A nanobody against a PPOX class F420-dependent oxidoreductase

The starting design was a 121-residue nanobody (VHH) set against a PPOX class F420-dependent oxidoreductase from Nitrososphaerota. Every structure and outcome described here was predicted by computation, and none was measured.

Target sequence: MVMDSDSLAILEKYKYINLETYKKNGQAVQTPVWFMISDNTILVQTMNTTGKIKRIRNNQKIRIMPCGIRGEPKGEWIEGTAKLADDAKIQEIARLRVKKYGFKAKMLGMFMKKENLAGIIIQI

Starting design: QVQLQESGGGLVQAGGSLRLSCAASGTLSSLSIMGWYRQAPGKEREFVAAITSSGSTLYADSVKGRFTISRDNAKNTVYLQMNSLKPEDTAVYYCAVNDPGPGLTLLISYWGQGTQVTVSS

Predicted complex (target, then binder):
Amino acid sequence: MVMDSDSLAILEKYKYINLETYKKNGQAVQTPVWFMISDNTILVQTMNTTGKIKRIRNNQKIRIMPCGIRGEPKGEWIEGTAKLADDAKIQEIARLRVKKYGFKAKMLGMFMKKENLAGIIIQI
Amino acid sequence: QVQLQESGGGLVQAGGSLRLSCAASGTLSSLSIMGWYRQAPGKEREFVAAITSSGSTLYADSVKGRFTISRDNAKNTVYLQMNSLKPEDTAVYYCAVNDPGPGLTLLISYWGQGTQVTVSS
Repeated sequence: MVMDSDSLAILEKYKYINLETYKKNGQAVQTPVWFMISDNTILVQTMNTTGKIKRIRNNQKIRIMPCGIRGEPKGEWIEGTAKLADDAKIQEIARLRVKKYGFKAKMLGMFMKKENLAGIIIQI
Repeated sequence: QVQLQESGGGLVQAGGSLRLSCAASGTLSSLSIMGWYRQAPGKEREFVAAITSSGSTLYADSVKGRFTISRDNAKNTVYLQMNSLKPEDTAVYYCAVNDPGPGLTLLISYWGQGTQVTVSS
């Protein structure tokens, strides 16, 4: 039996989570992502044109699991909900990503134009 | 899979110059980032420089103005021109390719075996 605060503390040990989102027909799509934890939420930065953004707009139900860089399972699936961040929150998510991942996040920033950014806020 | 091989390391006097090369085998995506890291004895590996396929660059403050990164996309090769070398630049220099995942949500890294650069005072 694991409480939500215990789940967040466990996730802090990992660099990646596998984010499962759903197509309109119910088919699951899993993508390994970097994530940050702030204010008891899980935060993900991505591009606004990705399939996961479209899927979350249609269905906020998601699951996450700590994983290796290619999705190798490192724990149990945790159910949650996702919503899209507003512009102010997207800027905070970008800063937190640099804080956690350092120069790798700065290198990704070389490709990320402000108008193309999206953020995902996950509650578990 | 991407394999990387560095060359061009060696022994040089302080104030001197070296040019490092790194060739990547395999296919690189248009979003690949090629770069250089270094690790001195007893220290953590640190970022040196990176370059995108479009030519955008990023440098560590400690090498800015002295090192120049460049890239030949046709040869899948990255270069590091190191000028005004100091004893503090002594390290094993590693070539890296960082490949973004879908939606730019993470980076997948490939590393070379490293080449020794020794700067004598």

Numbering runs sequentially along each chain, without an antibody scheme. The binder's CDR3 lay against the target's strands, with Gly103 and Thr105 making backbone hydrogen bonds to target Met47 and Trp34, respectively. CDR1, CDR2 and framework residue Phe47 covered a hydrophobic helical patch formed by target Phe103, Met107, Met110 and Phe111. Each round altered the working design, the best one found up to that point.

Round 1 made the change I33V in CDR1, where Ile33 touched target Met107 and Phe111. The variant ranked lower and was dropped. Valine reached both partners but, being one carbon smaller, probably filled the space less well.

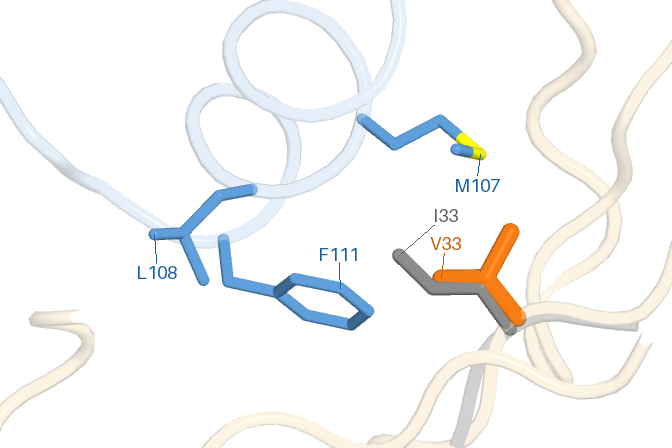
I33V beside target Met107, Leu108 and Phe111, with the old side chain gray, the new one orange and target residues blue. Throughout, dashed lines are the polar contacts of just the one model drawn; the text goes by what most predictions agree on, which may be fewer bonds.

Round 2 tried N98F in CDR3, where Asn98 rested against target Met107. The change was predicted to boost binding and entered the working design. Phe98 kept that contact, and binder Phe47 now reached Met107 too. An aromatic ring likely suited the nonpolar methionine better than an amide did.

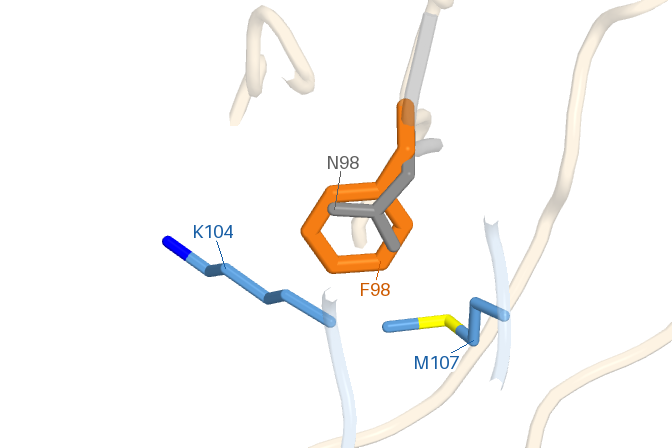
N98F with target Lys104 and Met107.

In round 3, L58N replaced a CDR2 leucine that by then lay against target Phe103, Lys106 and Met107. It ranked worse, so leucine stayed. Asn58 met target Met110 and Phe111 instead, and binder Phe47 lost Phe103, suggesting that the leucine had helped position the binder on the helical patch.

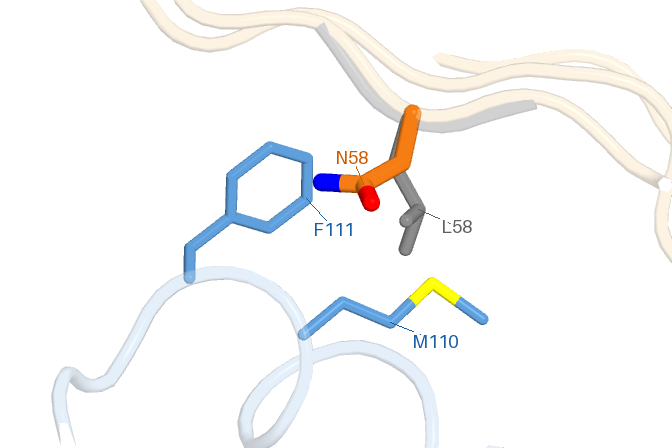
L58N with target Met110 and Phe111, the old binder laid onto the new pose.

Round 4 introduced L106G, removing a CDR3 side chain that contacted target Tyr16, Pro32, Val33 and Trp34. This was expected to reduce affinity and was not kept. Glycine only grazed target Trp34 and Leu108, presumably leaving the strand surface uncovered.

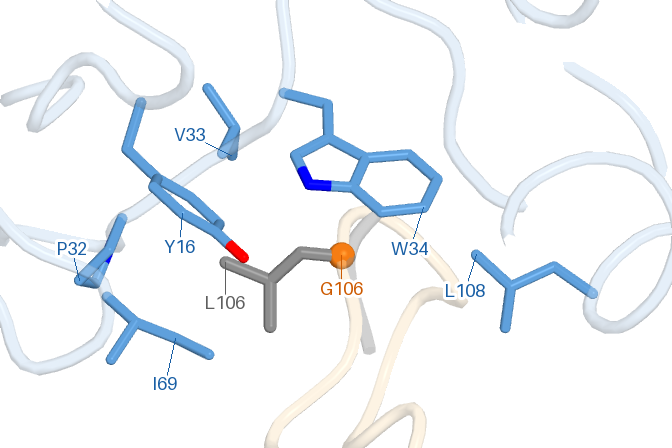
L106G with target Tyr16, Pro32, Val33, Trp34, Ile69 and Leu108.

Round 5 combined P102H and L104F in CDR3. Pro102 had brushed target Lys52, while Leu104 sat among target Met47, Leu108, Phe111 and Met112, its backbone hydrogen-bonded to Arg97. The pair was predicted to be tolerated, with no clear gain, and the working design stood. Both new residues repeated the old contacts, suggesting room for a ring at position 104.

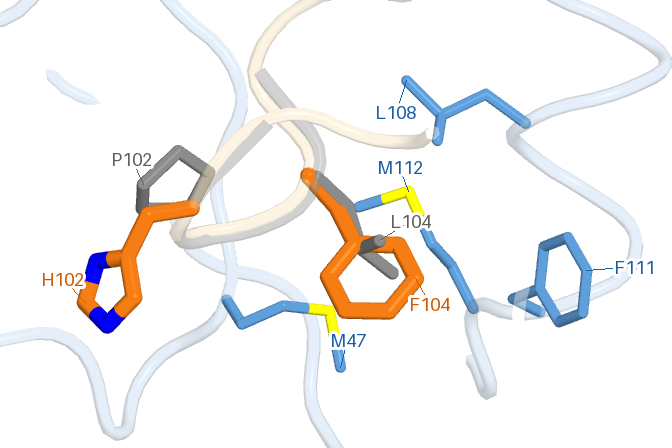
L104F and P102H with target Met47, Leu108, Phe111 and Met112.

Round 6 paired T52I with L58A in CDR2. Thr52 had touched target Met110 and Phe111, and Leu58 had covered Phe103, Lys106 and Met107. The variant ranked far lower and was discarded. Ile52 retained only Phe111, while Ala58 moved to Met110 and Phe111. The shift resembled that of round 3, although the effects of the two changes could not be separated.

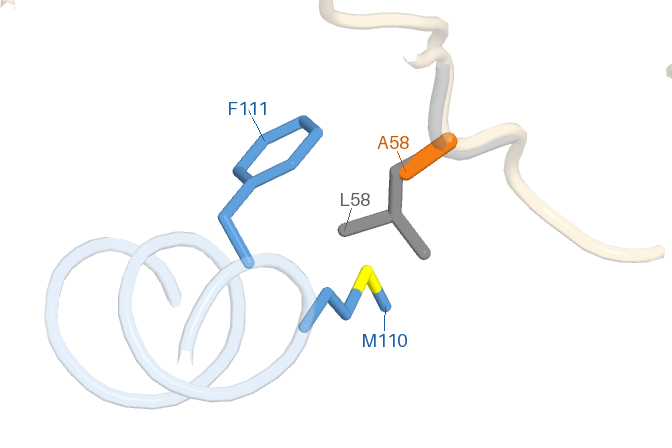
L58A with target Met110 and Phe111, the old binder laid onto the new pose.

Round 7 brought L104Y and T105S. Leu104 occupied the site lined by target Met47, Leu108, Phe111 and Met112, while Thr105 touched target Val33 and Thr46. Together they were predicted to be advantageous, and both were carried forward. Tyr104 preserved the leucine's contacts. Ser105 kept Val33 and the backbone bond to Trp34, and added hydrogen bonds to target Thr46 and the backbone of Gln45. Those bonds may explain the gain, but neither change was tested alone.

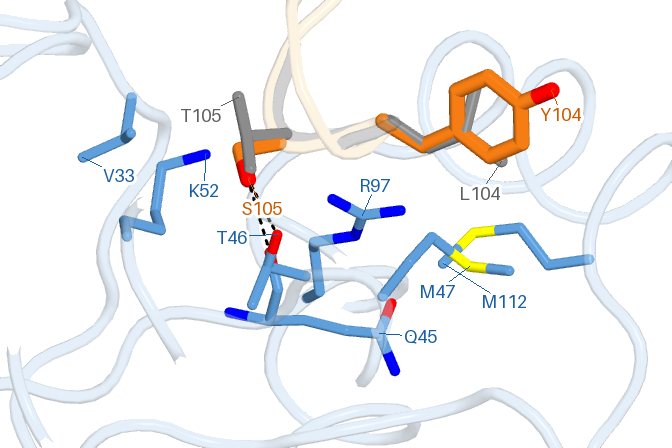
T105S and L104Y with target Val33, Gln45, Thr46, Met47, Arg97 and Met112.

Round 8 tested S105D and L107F, replacing that hydrogen-bonding serine and a leucine that touched target Trp34, Lys104, Met107 and Leu108. Predicted binding diminished sharply, and neither was retained. Phe107 kept the same partners, while Asp105 gained a salt bridge to target Lys52 but lost the bond to Gln45. The cost may have come from burying a charge, from crowding by the ring, or from both.

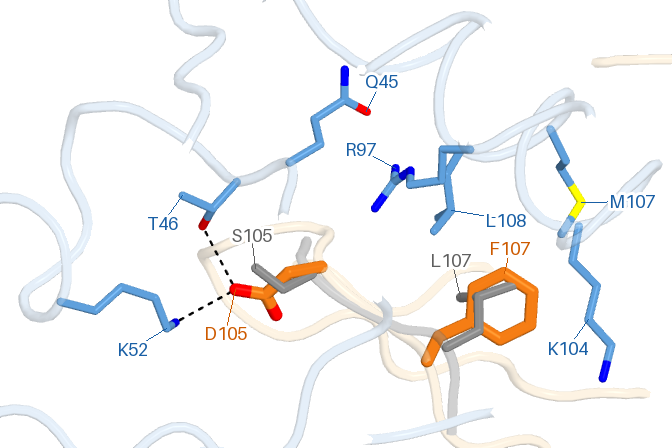
S105D and L107F with target Gln45, Thr46, Lys52, Lys104, Met107 and Leu108.

Round 9 applied L106G to the updated working design, in which Leu106 still touched target Tyr16, Pro32, Val33 and Trp34. It ranked far worse and was set aside. Glycine again made only glancing contacts. Binder Leu107 lost target Met107 and gained a backbone hydrogen bond to Tyr16, which apparently could not make up for the missing side chain.

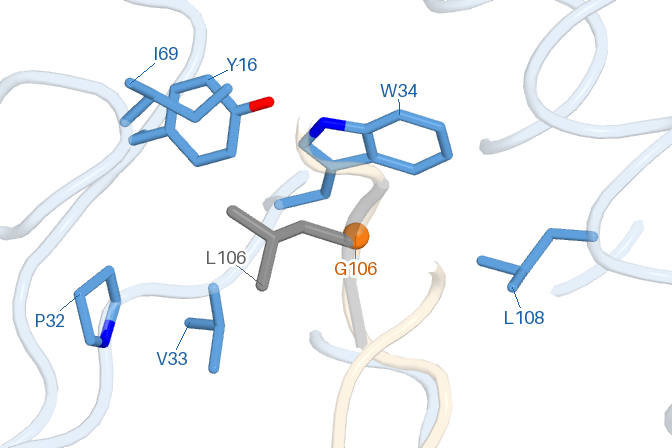
L106G with target Tyr16, Pro32, Val33, Trp34, Ile69 and Leu108.

In round 10, G103K altered the glycine whose backbone bonded to target Thr46 and Met47. The change was predicted to be severely damaging, and glycine stayed. Lys103 touched target Thr31 and made backbone bonds to Thr46 and Lys52, but the Met47 bond vanished, as did the bond from binder Ser105 to target Gln45. A long side chain probably kept the loop from lying close along the strand.

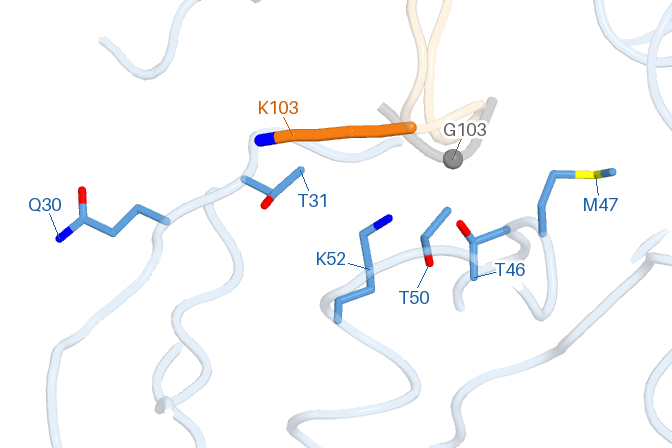
G103K with target Gln30, Thr31, Thr46, Met47, Thr50 and Lys52.

Round 11 tried L106M at the leucine contacting target Tyr16, Pro32, Val33 and Trp34. This variant ranked higher and became the working design. Met106 exchanged Pro32 for target Ile69 and kept the other partners. Its flexible chain plausibly fitted the surface better while preserving the hydrophobic cover that glycine had lacked.

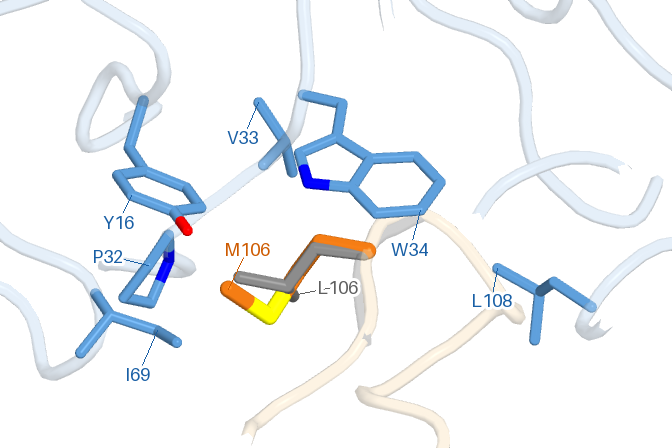
L106M with target Tyr16, Pro32, Val33, Trp34, Ile69 and Leu108.

Round 12 made S56R in CDR2, where Ser56 only skimmed target Met110. The ranking was essentially unchanged, and serine remained. Arg56 lay against Met110 and hydrogen-bonded to its backbone, but such contacts at the rim may have been worth little.

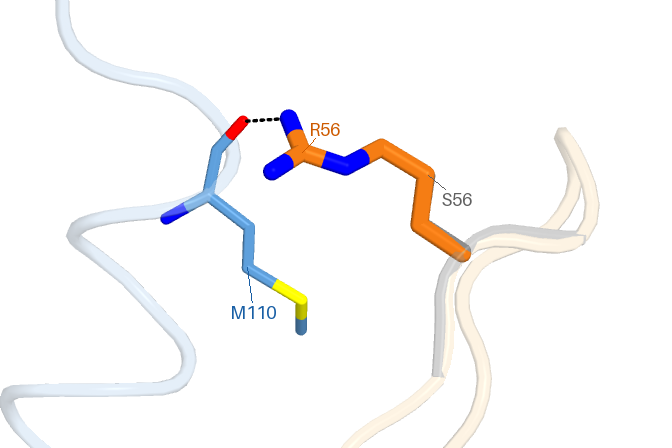
S56R with target Met110.

In round 13, T52M replaced the threonine touching target Met110 and Phe111. It was expected to reduce affinity greatly and was dropped. Met52 contacted only Phe111, as Ile52 had in round 6. A larger, purely nonpolar residue seemed less able than threonine to settle against both partners.

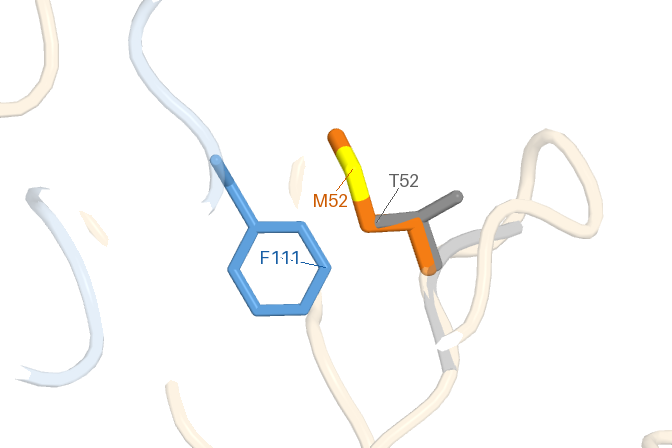
T52M with target Phe111, the old binder laid onto the new pose.

Round 14 introduced I108F in CDR3, where Ile108 now made only light contact with target Ile69 and Arg70. The variant ranked much lower, leaving isoleucine in place. Phe108 engaged both more fully, yet binder Phe47, Leu58 and Pro100 lost target Met107, Lys106 and Phe111, respectively. Accommodating the ring may have tilted the binder away from the helical patch.

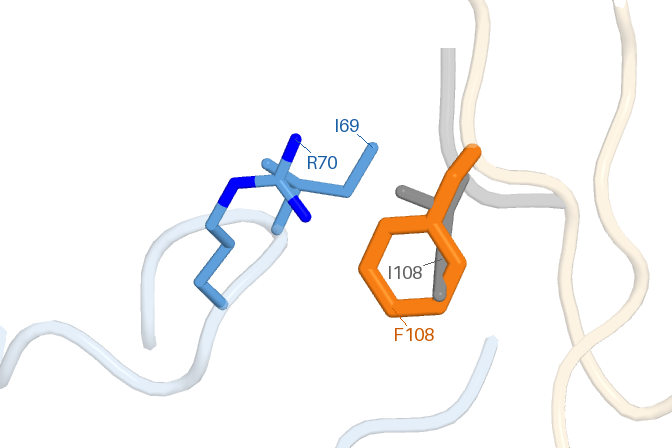
I108F with target Ile69 and Arg70.

Round 15 joined L107V to I108F. Leu107 had touched target Trp34, Lys104, Met107 and Leu108, while Ile108 brushed Ile69 and Arg70. The pair was predicted to diminish binding and was not adopted. Phe108 again pressed against both its neighbors, Val107 fell short of Met107, and binder Phe47 and Leu58 lost target Phe103. The penalty was smaller than with I108F alone, perhaps because valine left the loop more room to adjust.

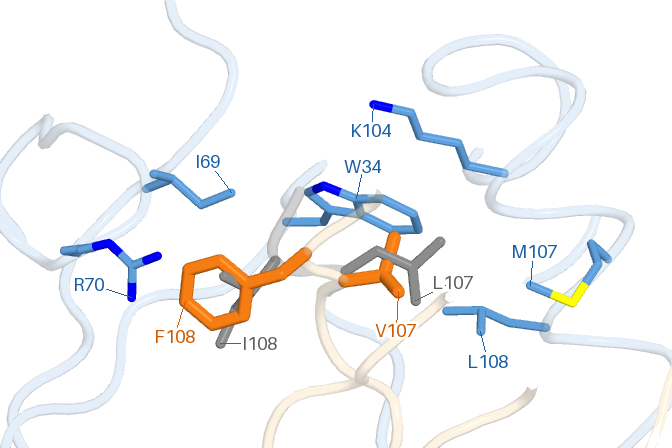
L107V and I108F with target Trp34, Ile69, Arg70, Lys104, Met107 and Leu108.

Round 16 repeated L58N, with Leu58 still against target Phe103, Lys106 and Met107. Once more it ranked worse and was discarded. Asn58 shifted to target Met110 and Phe111 and bonded to the Met110 backbone, while binder Phe47 and Ala50 both lost Met107. The added hydrogen bond seemed a poor exchange for that hydrophobic packing.

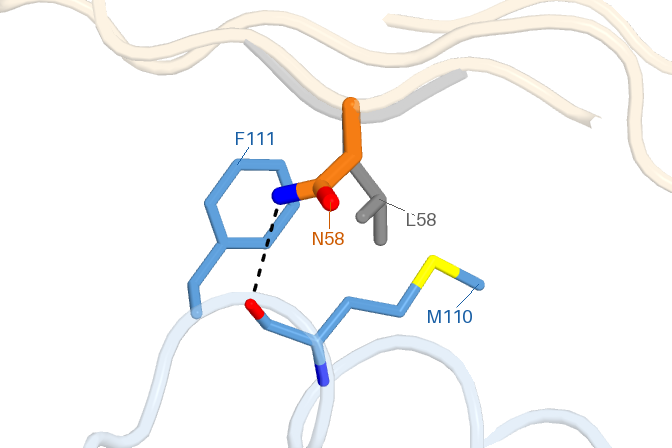
L58N with target Met110 and Phe111, the old binder laid onto the new pose.

Round 17 combined S56R and I108F, where Ser56 grazed target Met110 and Ile108 grazed Ile69 and Arg70. The combination was predicted to be highly damaging, and the working design stood. Arg56 scarcely reached target Met110 and Phe111. Phe108 met Ile69 and Arg70 more closely, and binder Tyr110 hydrogen-bonded to Arg70, but the helical contacts lost in round 14 disappeared again. Since S56R alone had been neutral, I108F was the likely cause.

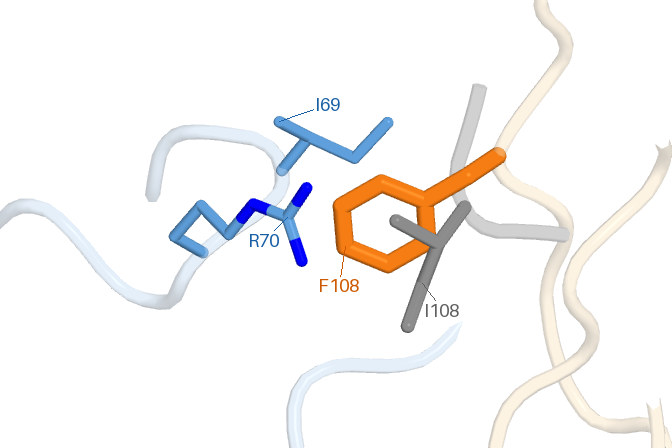
I108F with target Ile69 and Arg70.

The best design overall was that of round 11, carrying N98F, L104Y, T105S and L106M. It ranked far higher than the start, and its interface was predicted with confidence.

Final design: QVQLQESGGGLVQAGGSLRLSCAASGTLSSLSIMGWYRQAPGKEREFVAAITSSGSTLYADSVKGRFTISRDNAKNTVYLQMNSLKPEDTAVYYCAVFDPGPGYSMLISYWGQGTQVTVSS

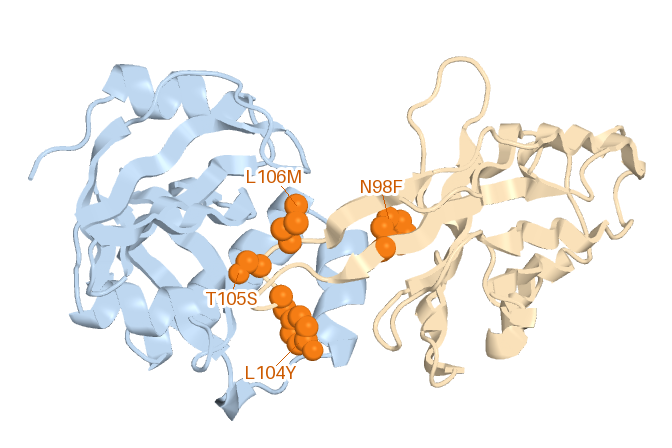
The whole final complex, with the target pale blue, the binder pale orange and the side chains that differ from the start as orange spheres.

Against this target, the predictions favor a CDR3 that hydrogen-bonds closely to the strands while covering the hydrophobic surfaces around them. That means glycine at binder position 103, a large hydrophobic or aromatic residue at 104, and a small hydroxyl side chain at 105, with tyrosine and serine the preferred pair. Position 106 is best served by a long nonpolar chain such as methionine, and leucine at 107 links target Trp34 to the helical patch.

On that patch, around target Met107 and Phe111, the predictions favor binder Ile33, Leu58 and Phe98, supported by Phe47 and a compact Thr52. They disfavor shrinking the side chains at 33, 58 and 106, or adding bulk at 52, 103 and 108, and they also disfavor aspartate at 105 combined with phenylalanine at 107. New contacts at the rim brought no predicted benefit, and keeping the central packing intact appeared to matter more.